Scientist: The target is an Asp23/Gls24 family envelope stress response protein from Streptomycetaceae.

Target sequence: MDRPGVVAQRGGERVADRVYRRIAAKAAADALAPAWLGRPGRGPYPKVSALLSHGRVRLTLHLELPFPSDVGALSRSARDAACRTVTELTGTPVTGADVIVDRLHPAAAG

Starting minibinder sequence: MASISELLERAMERYSDEIDKLPDPGENLVILVFPGEVYLSVDFGGNAKKVARIRITADMSEEEFVEKFGEALRKILQ

Backbone model:
């Protein structure tokens, strides 16, 4: 498998948008798991869209976050994990990862 | 009709060139969605430096939302 190190295949063997979305969503979910204090994951969140342009990808992360919480820090943590993991697994440079917090949930004690 | 989250993605696509010009590679948009309003900020270092609000009215068209997004974006990128 010499394709990842040589090509970052952007023309002939493109990574499907779904692959970018799945990798980023999983990485973001893993980064956010401690903030949920053992609560199970929330349905379709994190949700990710990917825009591929000029051999680079921009991610948009849709999150739900616990509340109260440091929304800025959690958003950054999810974003950084998603960007790192996408680049590591696909070889595609990530130009940015913007965050949309669709909903804040009161944190449950359990 | 498209959800606010879908409208936000369309607006972000429309203004992607401006968003790509954020001053530092670590600075990205953080957008908070509440009933009837959306807040845009650029969050770097843990503190939002500028915040802009878009109020959403019941009769706001998709194109009006996208235009207001552009206005808010310009405000926080200055």
């Amino acid at each position: 498998m010499d394709r990842p190190g040589v090509v970052a295949q952007r023309g002939g063997e493109r990574v499907a948008d779904r692959v970018y979305r799945r990798i980023a969503a999983k990485a973001a979910a893993d980064a956010l798991a401690p903030a949920w204090l053992g609560r199970p994951g929330r349905g379709p969140y994190p949700k990710v869209s990917a825009l591929l342009s000029h051999g680079r990808v921009r991610l948009t992360l849709h999150l739900e976050l616990p509340f109260p919480s440091d929304v800025g820090a959690l958003s950054r943590s999810a974003r950084d994990a998603a960007c790192r993991t996408v680049t590591e697994l696909t070889g595609t440079p990530v130009t940015g990862a913007d965050v949309i917090v669709d909903r804040l949930h009161p944190a449950a004690a359990g | 009709m498209a959800s606010i989250s879908e409208l936000l993605e369309r607006a972000m696509e429309r203004y992607s060139d401006e968003i790509d010009k954020l001053p530092d590679p670590g600075e990205n948009l953080v957008i908070l969605v509440f009933p009837g309003e959306v807040y845009l900020s650029v969050d770097f270092g843990g503190n939002a430096k500028k915040v802009a609000r878009i109020r959403i009215t019941a009769d706001m068209s998709e194109e009006e939302f996208v235009e207001k997004f552009g206005e808010a974006l310009r405000k926080i990128l200055q």

All structures and binding effects here are computed predictions, not experimental measurements.

What does V30L/I31V do in the binder's first strand?

Colleague: Predicted affinity increases, and this mutant becomes the parent, the design that further swaps build on. Val30 only grazes the target's Ser75 and Val99, whereas the longer Leu30 rests against Val99. Val31 keeps isoleucine's backbone hydrogen bonds to target Val99 and Val101 and its packing against Ile100. Better hydrophobic contact at 30 may explain the gain, but the swaps aren't separated.

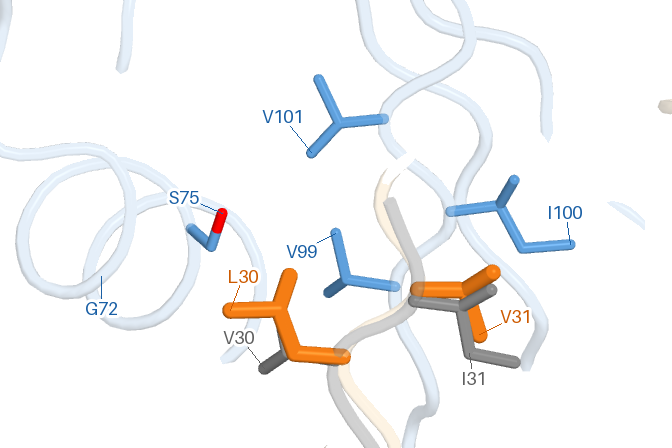
V30L/I31V near target Val99, Ile100 and Val101, with old side chains gray, new ones orange and target residues blue. These views use one predicted model apiece and draw its polar contacts as dashes; some don't hold up in repeat predictions, and the text doesn't count them.

Scientist: What about D20Q/V31Y?

Colleague: It ranks far lower. In the binder's first helix, neutral Gln20 gives up aspartate's salt bridge to target Arg58. Tyr31 retains the strand contacts, but the binder shifts and loses packing against target Arg58, Thr60 and Arg79. Lost charge and added bulk could both contribute.

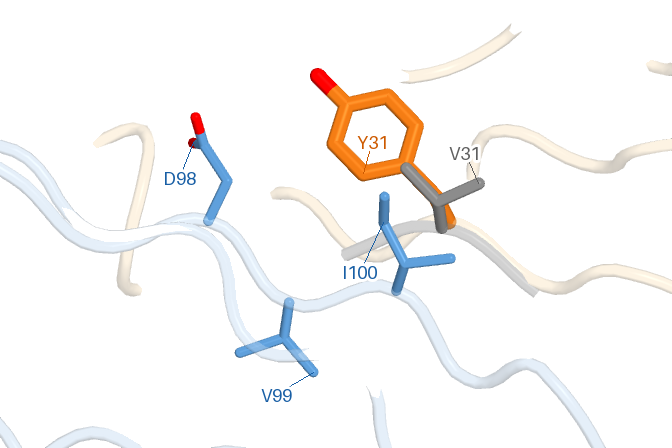
V31Y beside target Asp98, Val99 and Ile100.

Scientist: And D20E?

Colleague: The swap is predicted to be harmless, with no real gain, so the parent stays. Glu20 keeps the negative charge but only brushes target Arg58 and Thr95. The contacts don't explain why losing the salt bridge costs so little.

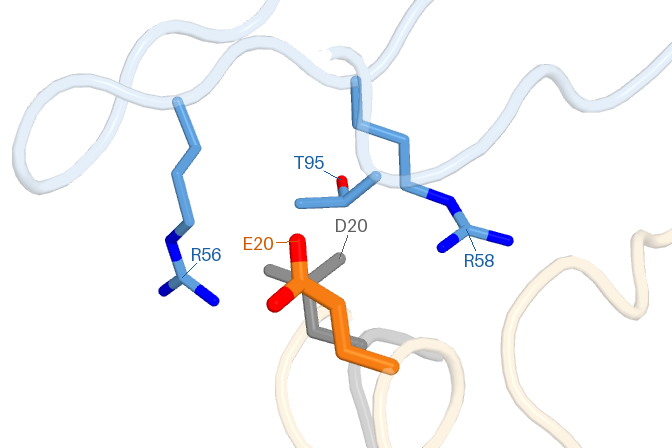
D20E with target Arg56, Arg58 and Thr95.

Scientist: How does E9S/N28Q fare?

Colleague: It is predicted to bind more weakly. On the first helix, Ser9 still hydrogen bonds to target His62, but lacks glutamate's packing there and its bond to Ser49. On the first strand, Gln28 stays against target Arg79 while losing asparagine's packing and hydrogen bond with Ala97. Either loss could matter.

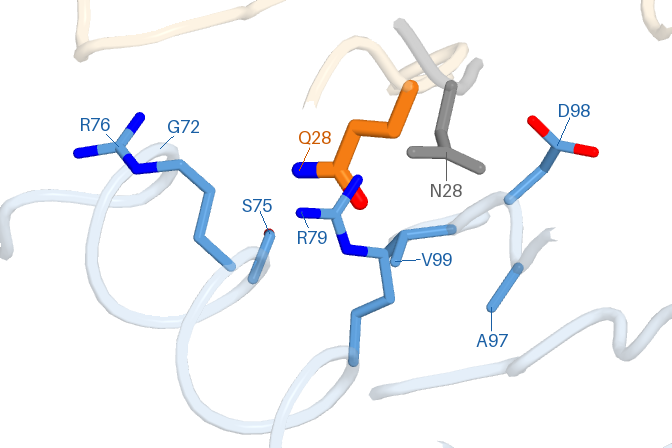
N28Q among target Arg76, Arg79 and Ala97.

Scientist: What happens with I19K?

Colleague: The predicted effect is negative. Ile19, in the first helix, lies against target Arg58. Lysine forms a salt bridge with target Asp98 but also brings its positive charge close to that arginine. Repulsion and lost packing probably outweigh the new attraction.

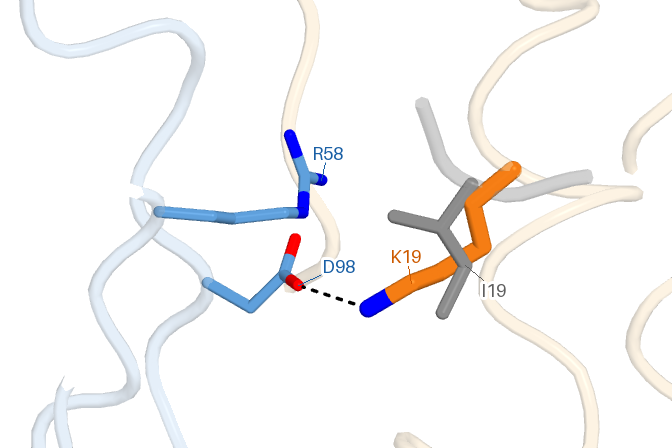
I19K with target Arg58 and Asp98.

Scientist: And M12Y, on the same helix?

Colleague: Predicted affinity decreases sharply. The parent's flexible Met12 fits against target Thr60, Asp98 and Ile100. With tyrosine, the binder cannot be placed reliably, perhaps because a broad, rigid ring doesn't fit that space.

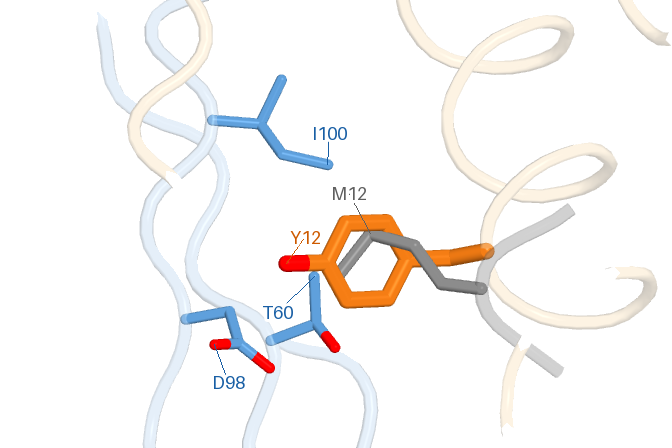
M12Y near target Thr60, Asp98 and Ile100.

Scientist: What does E9L/L29F do?

Colleague: It is predicted to be very harmful, and no dependable complex emerges. Leucine's side chain cannot replace Glu9's hydrogen bonds to target Ser49 and His62. The parent's Leu29 packs against target Asp98 and bonds through its backbone to Asp98 and Val99, an arrangement a bulky ring might disturb.

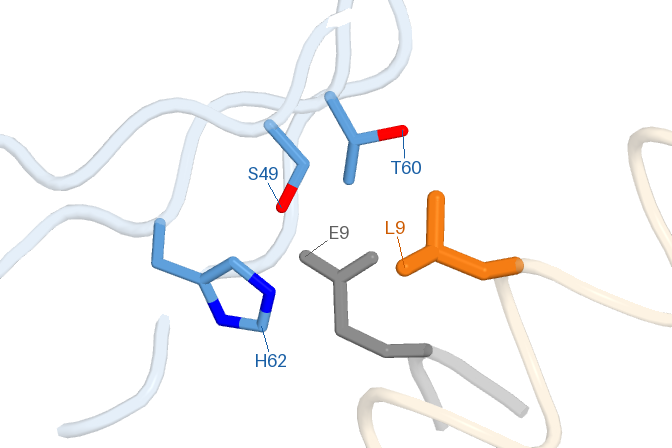
E9L beside target Ser49, Thr60 and His62.

Scientist: How about S5Q/L8Y, early in the first helix?

Colleague: This mutant ranks far lower, with its placement uncertain. In the parent, Ser5 hydrogen bonds to target His62 and Asp102, and Leu8 leans on target Ile100. Both replacements are larger, so crowding is plausible, though neither can be singled out.

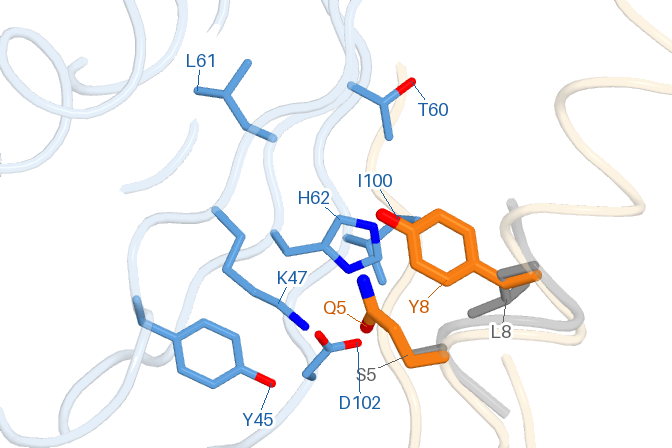
S5Q/L8Y overlaid on the parent's pose, near target His62, Ile100 and Asp102.

Scientist: And S5A alone?

Colleague: It is predicted to bind more weakly. Alanine lacks serine's hydroxyl, so the hydrogen bonds to target His62 and Asp102 give way to faint contact. That suggests the hydroxyl is useful and small size alone isn't enough.

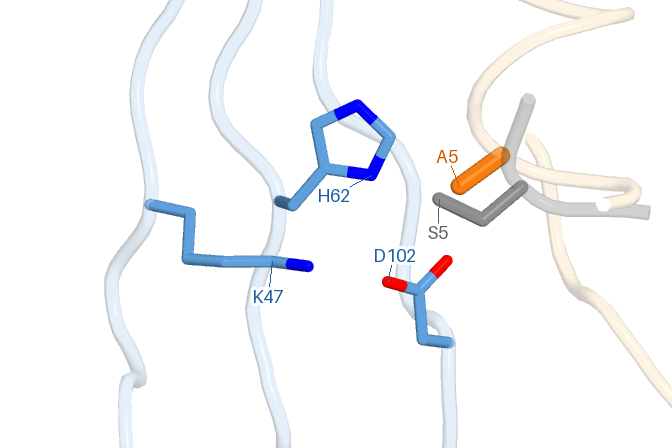
S5A with target Lys47, His62 and Asp102.

Scientist: What comes of L29F/F44Y?

Colleague: Predicted affinity decreases. The parent's Leu29 engages target Asp98 and Val99, while Phe44, on the binder's second strand, sits against the target helix at Ser75, Arg76 and Arg79. In the mutant the binder moves, and neither new residue keeps a consistent contact. The extra bulk may be hard to accommodate at either site.

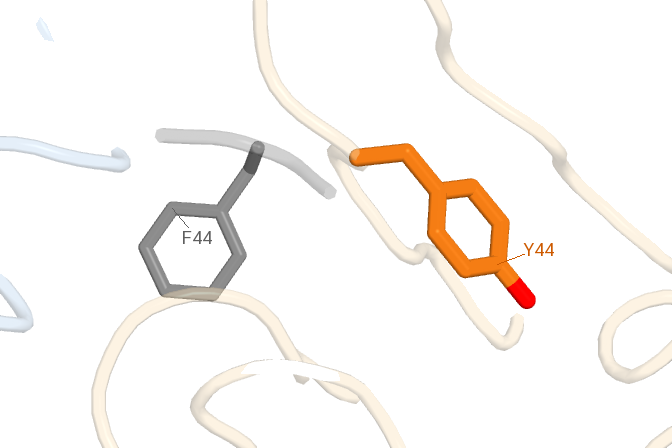
F44Y, with the parent overlaid on the mutant's pose.

Scientist: And L29K/V33G?

Colleague: The predicted effect is strongly negative, leaving no trustworthy arrangement. Binder Leu29 and Val33 pair backbone to backbone with target Val99 and Val101, and pack against Asp98 and Asp102. Glycine removes a side chain and tends to loosen strands, while lysine adds charge, so together they may undermine that pairing.

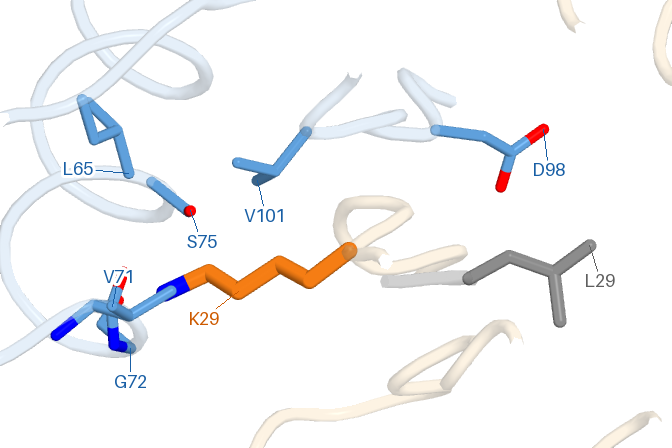
L29K overlaid on the parent's pose, with target Ser75, Asp98 and Val101.

Scientist: What does V31T do?

Colleague: It is predicted to bind much more weakly, and its position on the target is unresolved. Val31 lies against target Ile100 in the middle of the paired strand. Threonine has nearly the same shape but trades a methyl for a hydroxyl, which suggests this spot needs a nonpolar side chain.

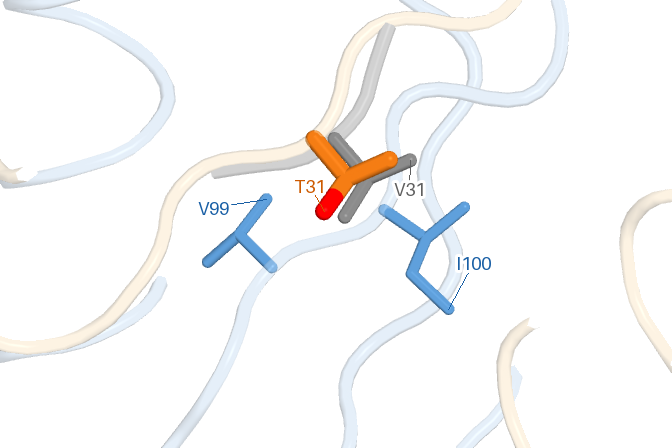
V31T beside target Val99 and Ile100.

Scientist: How does L30S/F44M compare?

Colleague: It ranks far below the parent. Small, polar Ser30 only skims target Arg79 and Val99, losing leucine's packing on Val99. Met44 doesn't maintain phenylalanine's contact with the target helix, and binder Ile19 comes off target Arg58. The combined loss of packing is the likely cause.

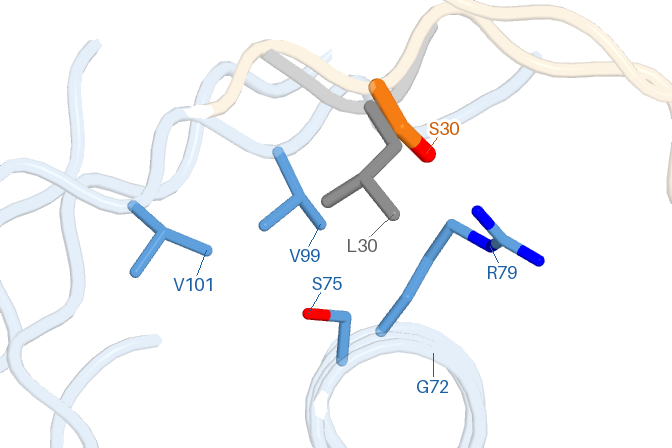
L30S among target Ser75, Arg79 and Val99.

Scientist: What about E9T/N28F?

Colleague: It is predicted to bind more tightly and becomes the parent. Asn28 contacts target Arg79 and Ala97, whereas Phe28 spreads across Ser75, Arg76, Arg79, Asp98 and Val99. The backbone of binder Gly26 also gains a hydrogen bond to target Arg76. Thr9 keeps only the bond to target His62, and binder Met12 leaves target Ile100. An aromatic ring can lie well along arginine side chains and may outweigh those losses, though its effect isn't isolated.

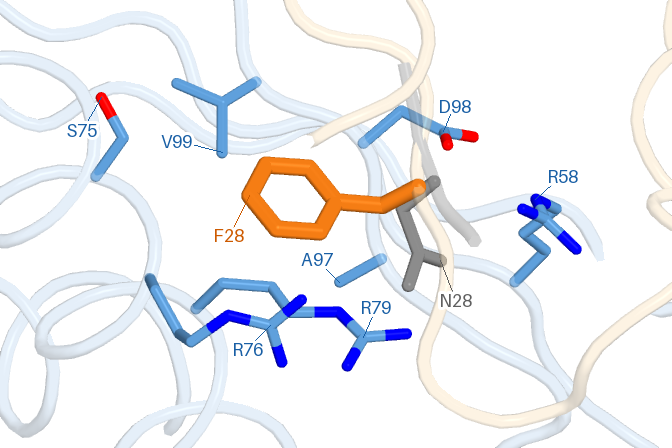
N28F with target Ser75, Arg76, Arg79, Asp98 and Val99.

Scientist: And T9D on that parent?

Colleague: The swap is predicted to be helpful and is carried forward. Thr9 has just its hydrogen bond to target His62. Asp9 keeps it, packs against that ring and bonds to target Ser49, restoring contacts that glutamate makes. A carboxylate seems well suited to bridging these polar side chains.

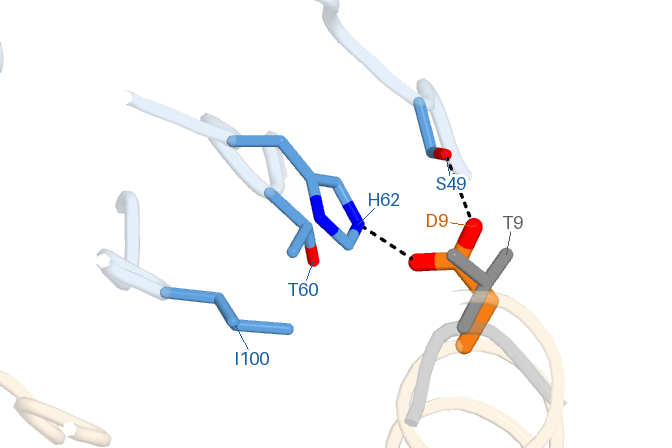
T9D near target Ser49, Thr60 and His62.

Scientist: What does D20E do in this background?

Colleague: Predicted affinity decreases greatly. The parent's Asp20 forms a salt bridge with target Arg58, and with the longer glutamate there is no reliable bound structure. The same swap is predicted to be harmless in the earlier parent, so tolerance appears to depend on the surrounding sequence. The contacts don't reveal why.

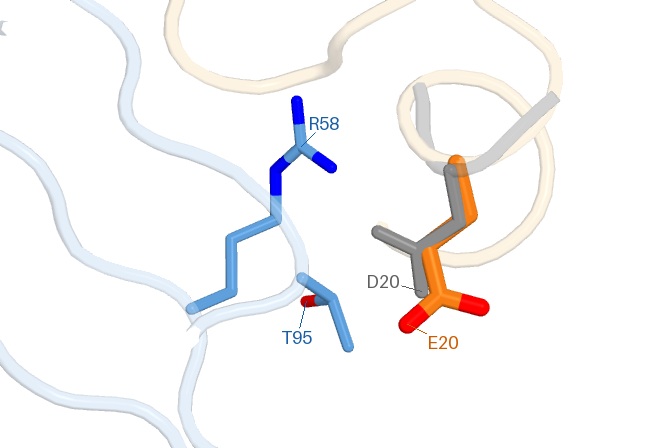
D20E overlaid on the parent's pose, beside target Arg58 and Thr95.

Scientist: How about M12I/G45E?

Colleague: It ranks about the same, and the parent is retained. Ile12 packs against target Ile100 where methionine meets Asp98, possibly an even trade. In a binder loop, Glu45 stays at the fringe of target Arg76, as glycine does, without forming a salt bridge.

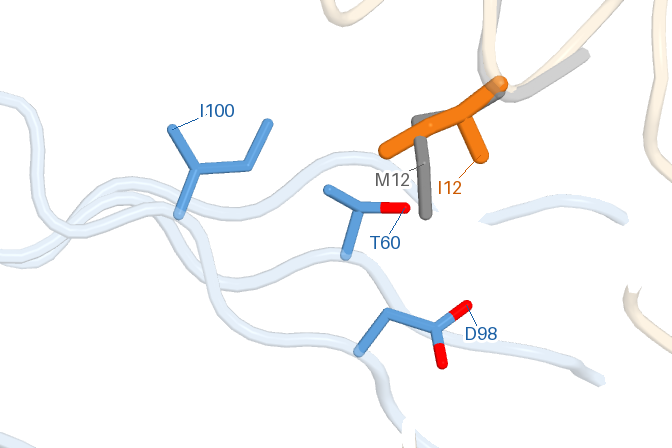
M12I with target Thr60, Asp98 and Ile100.

Scientist: And M12S/V33R?

Colleague: This pair is predicted to be very harmful, and the binder has no convincing placement. Serine is probably too short to replace Met12 against target Asp98. Arg33 might attract target Asp102, but it displaces a compact valine that favors strands and already packs there. Either swap could be responsible.

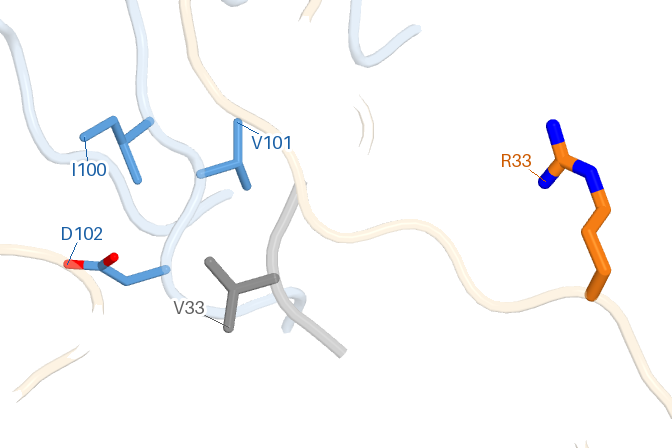
V33R overlaid on the parent's pose, near target Ile100, Val101 and Asp102.

Scientist: What happens with M12H/F28Y?

Colleague: It is predicted to bind far more weakly. His12 adds a hydrogen bond to target Asp98 and packing against Arg58, but Tyr28 keeps only target Arg79 from phenylalanine's broad footprint. Binder Asp9 also loses its bond to target Ser49 and its packing on His62. Tyrosine's hydroxyl may not fit, though histidine could share the blame.

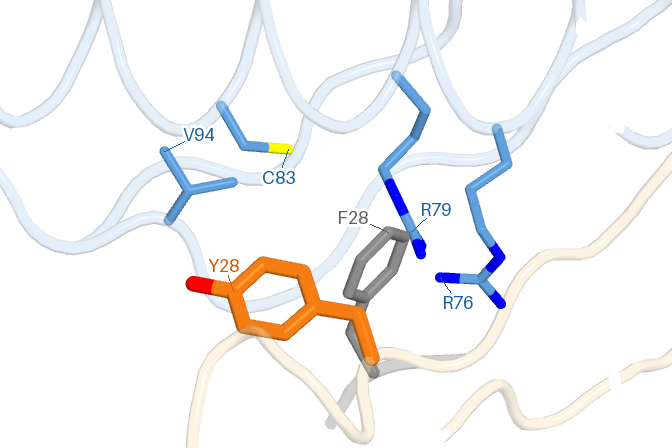
F28Y near target Arg76, Arg79, Cys83 and Val94, with the parent overlaid on the mutant's pose.

Scientist: Which design ranks highest overall?

Colleague: The one carrying E9D/N28F/V30L/I31V relative to the start. It is predicted to bind far more tightly than the starting design, with a confidently modelled interface.

Final sequence: MASISELLDRAMERYSDEIDKLPDPGEFLLVLVFPGEVYLSVDFGGNAKKVARIRITADMSEEEFVEKFGEALRKILQ

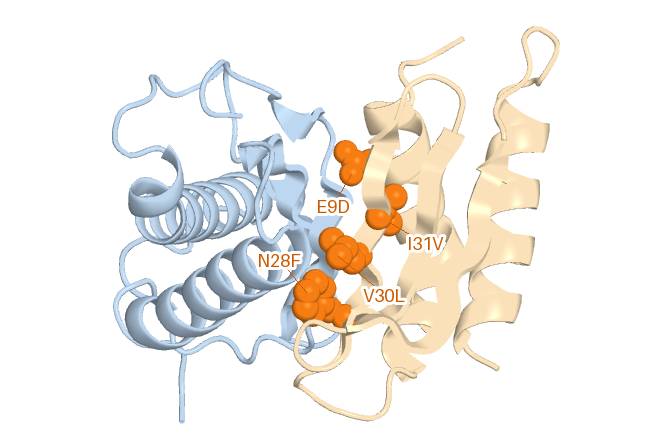
The final complex, with the target pale blue, the binder pale orange and side chains that differ from the start as orange spheres.

Scientist: So what does this target want from a binder?

Colleague: The predictions favor a binder strand, through Leu29, Val31 and Val33, paired with the backbone of target Val99 and Val101. Its side chains are best kept nonpolar, with Leu30, Val31, Leu32 and Phe34 meeting target Val99, Ile100, Val101 and Leu104, respectively. Binder Phe28 spans the target's helix and strand.

Around that core, they favor short polar side chains on the binder: Ser5 for target His62 and Asp102, Asp9 for target Ser49 and His62, and Asp20 for target Arg58. Binder Asp43 pairs with target Arg76, though no swap tests it. Binder Leu8 and Met12 supply medium-sized hydrophobic packing.

They disfavor threonine at binder position 31, alanine at 5, tyrosine at 12 and lysine at 19, and glutamate at 20 is risky. Tyrosine at 8, 28 or 31, serine at 30 and the replacements tried at 29, 33 and 44 also look best avoided, although that evidence comes only from paired swaps.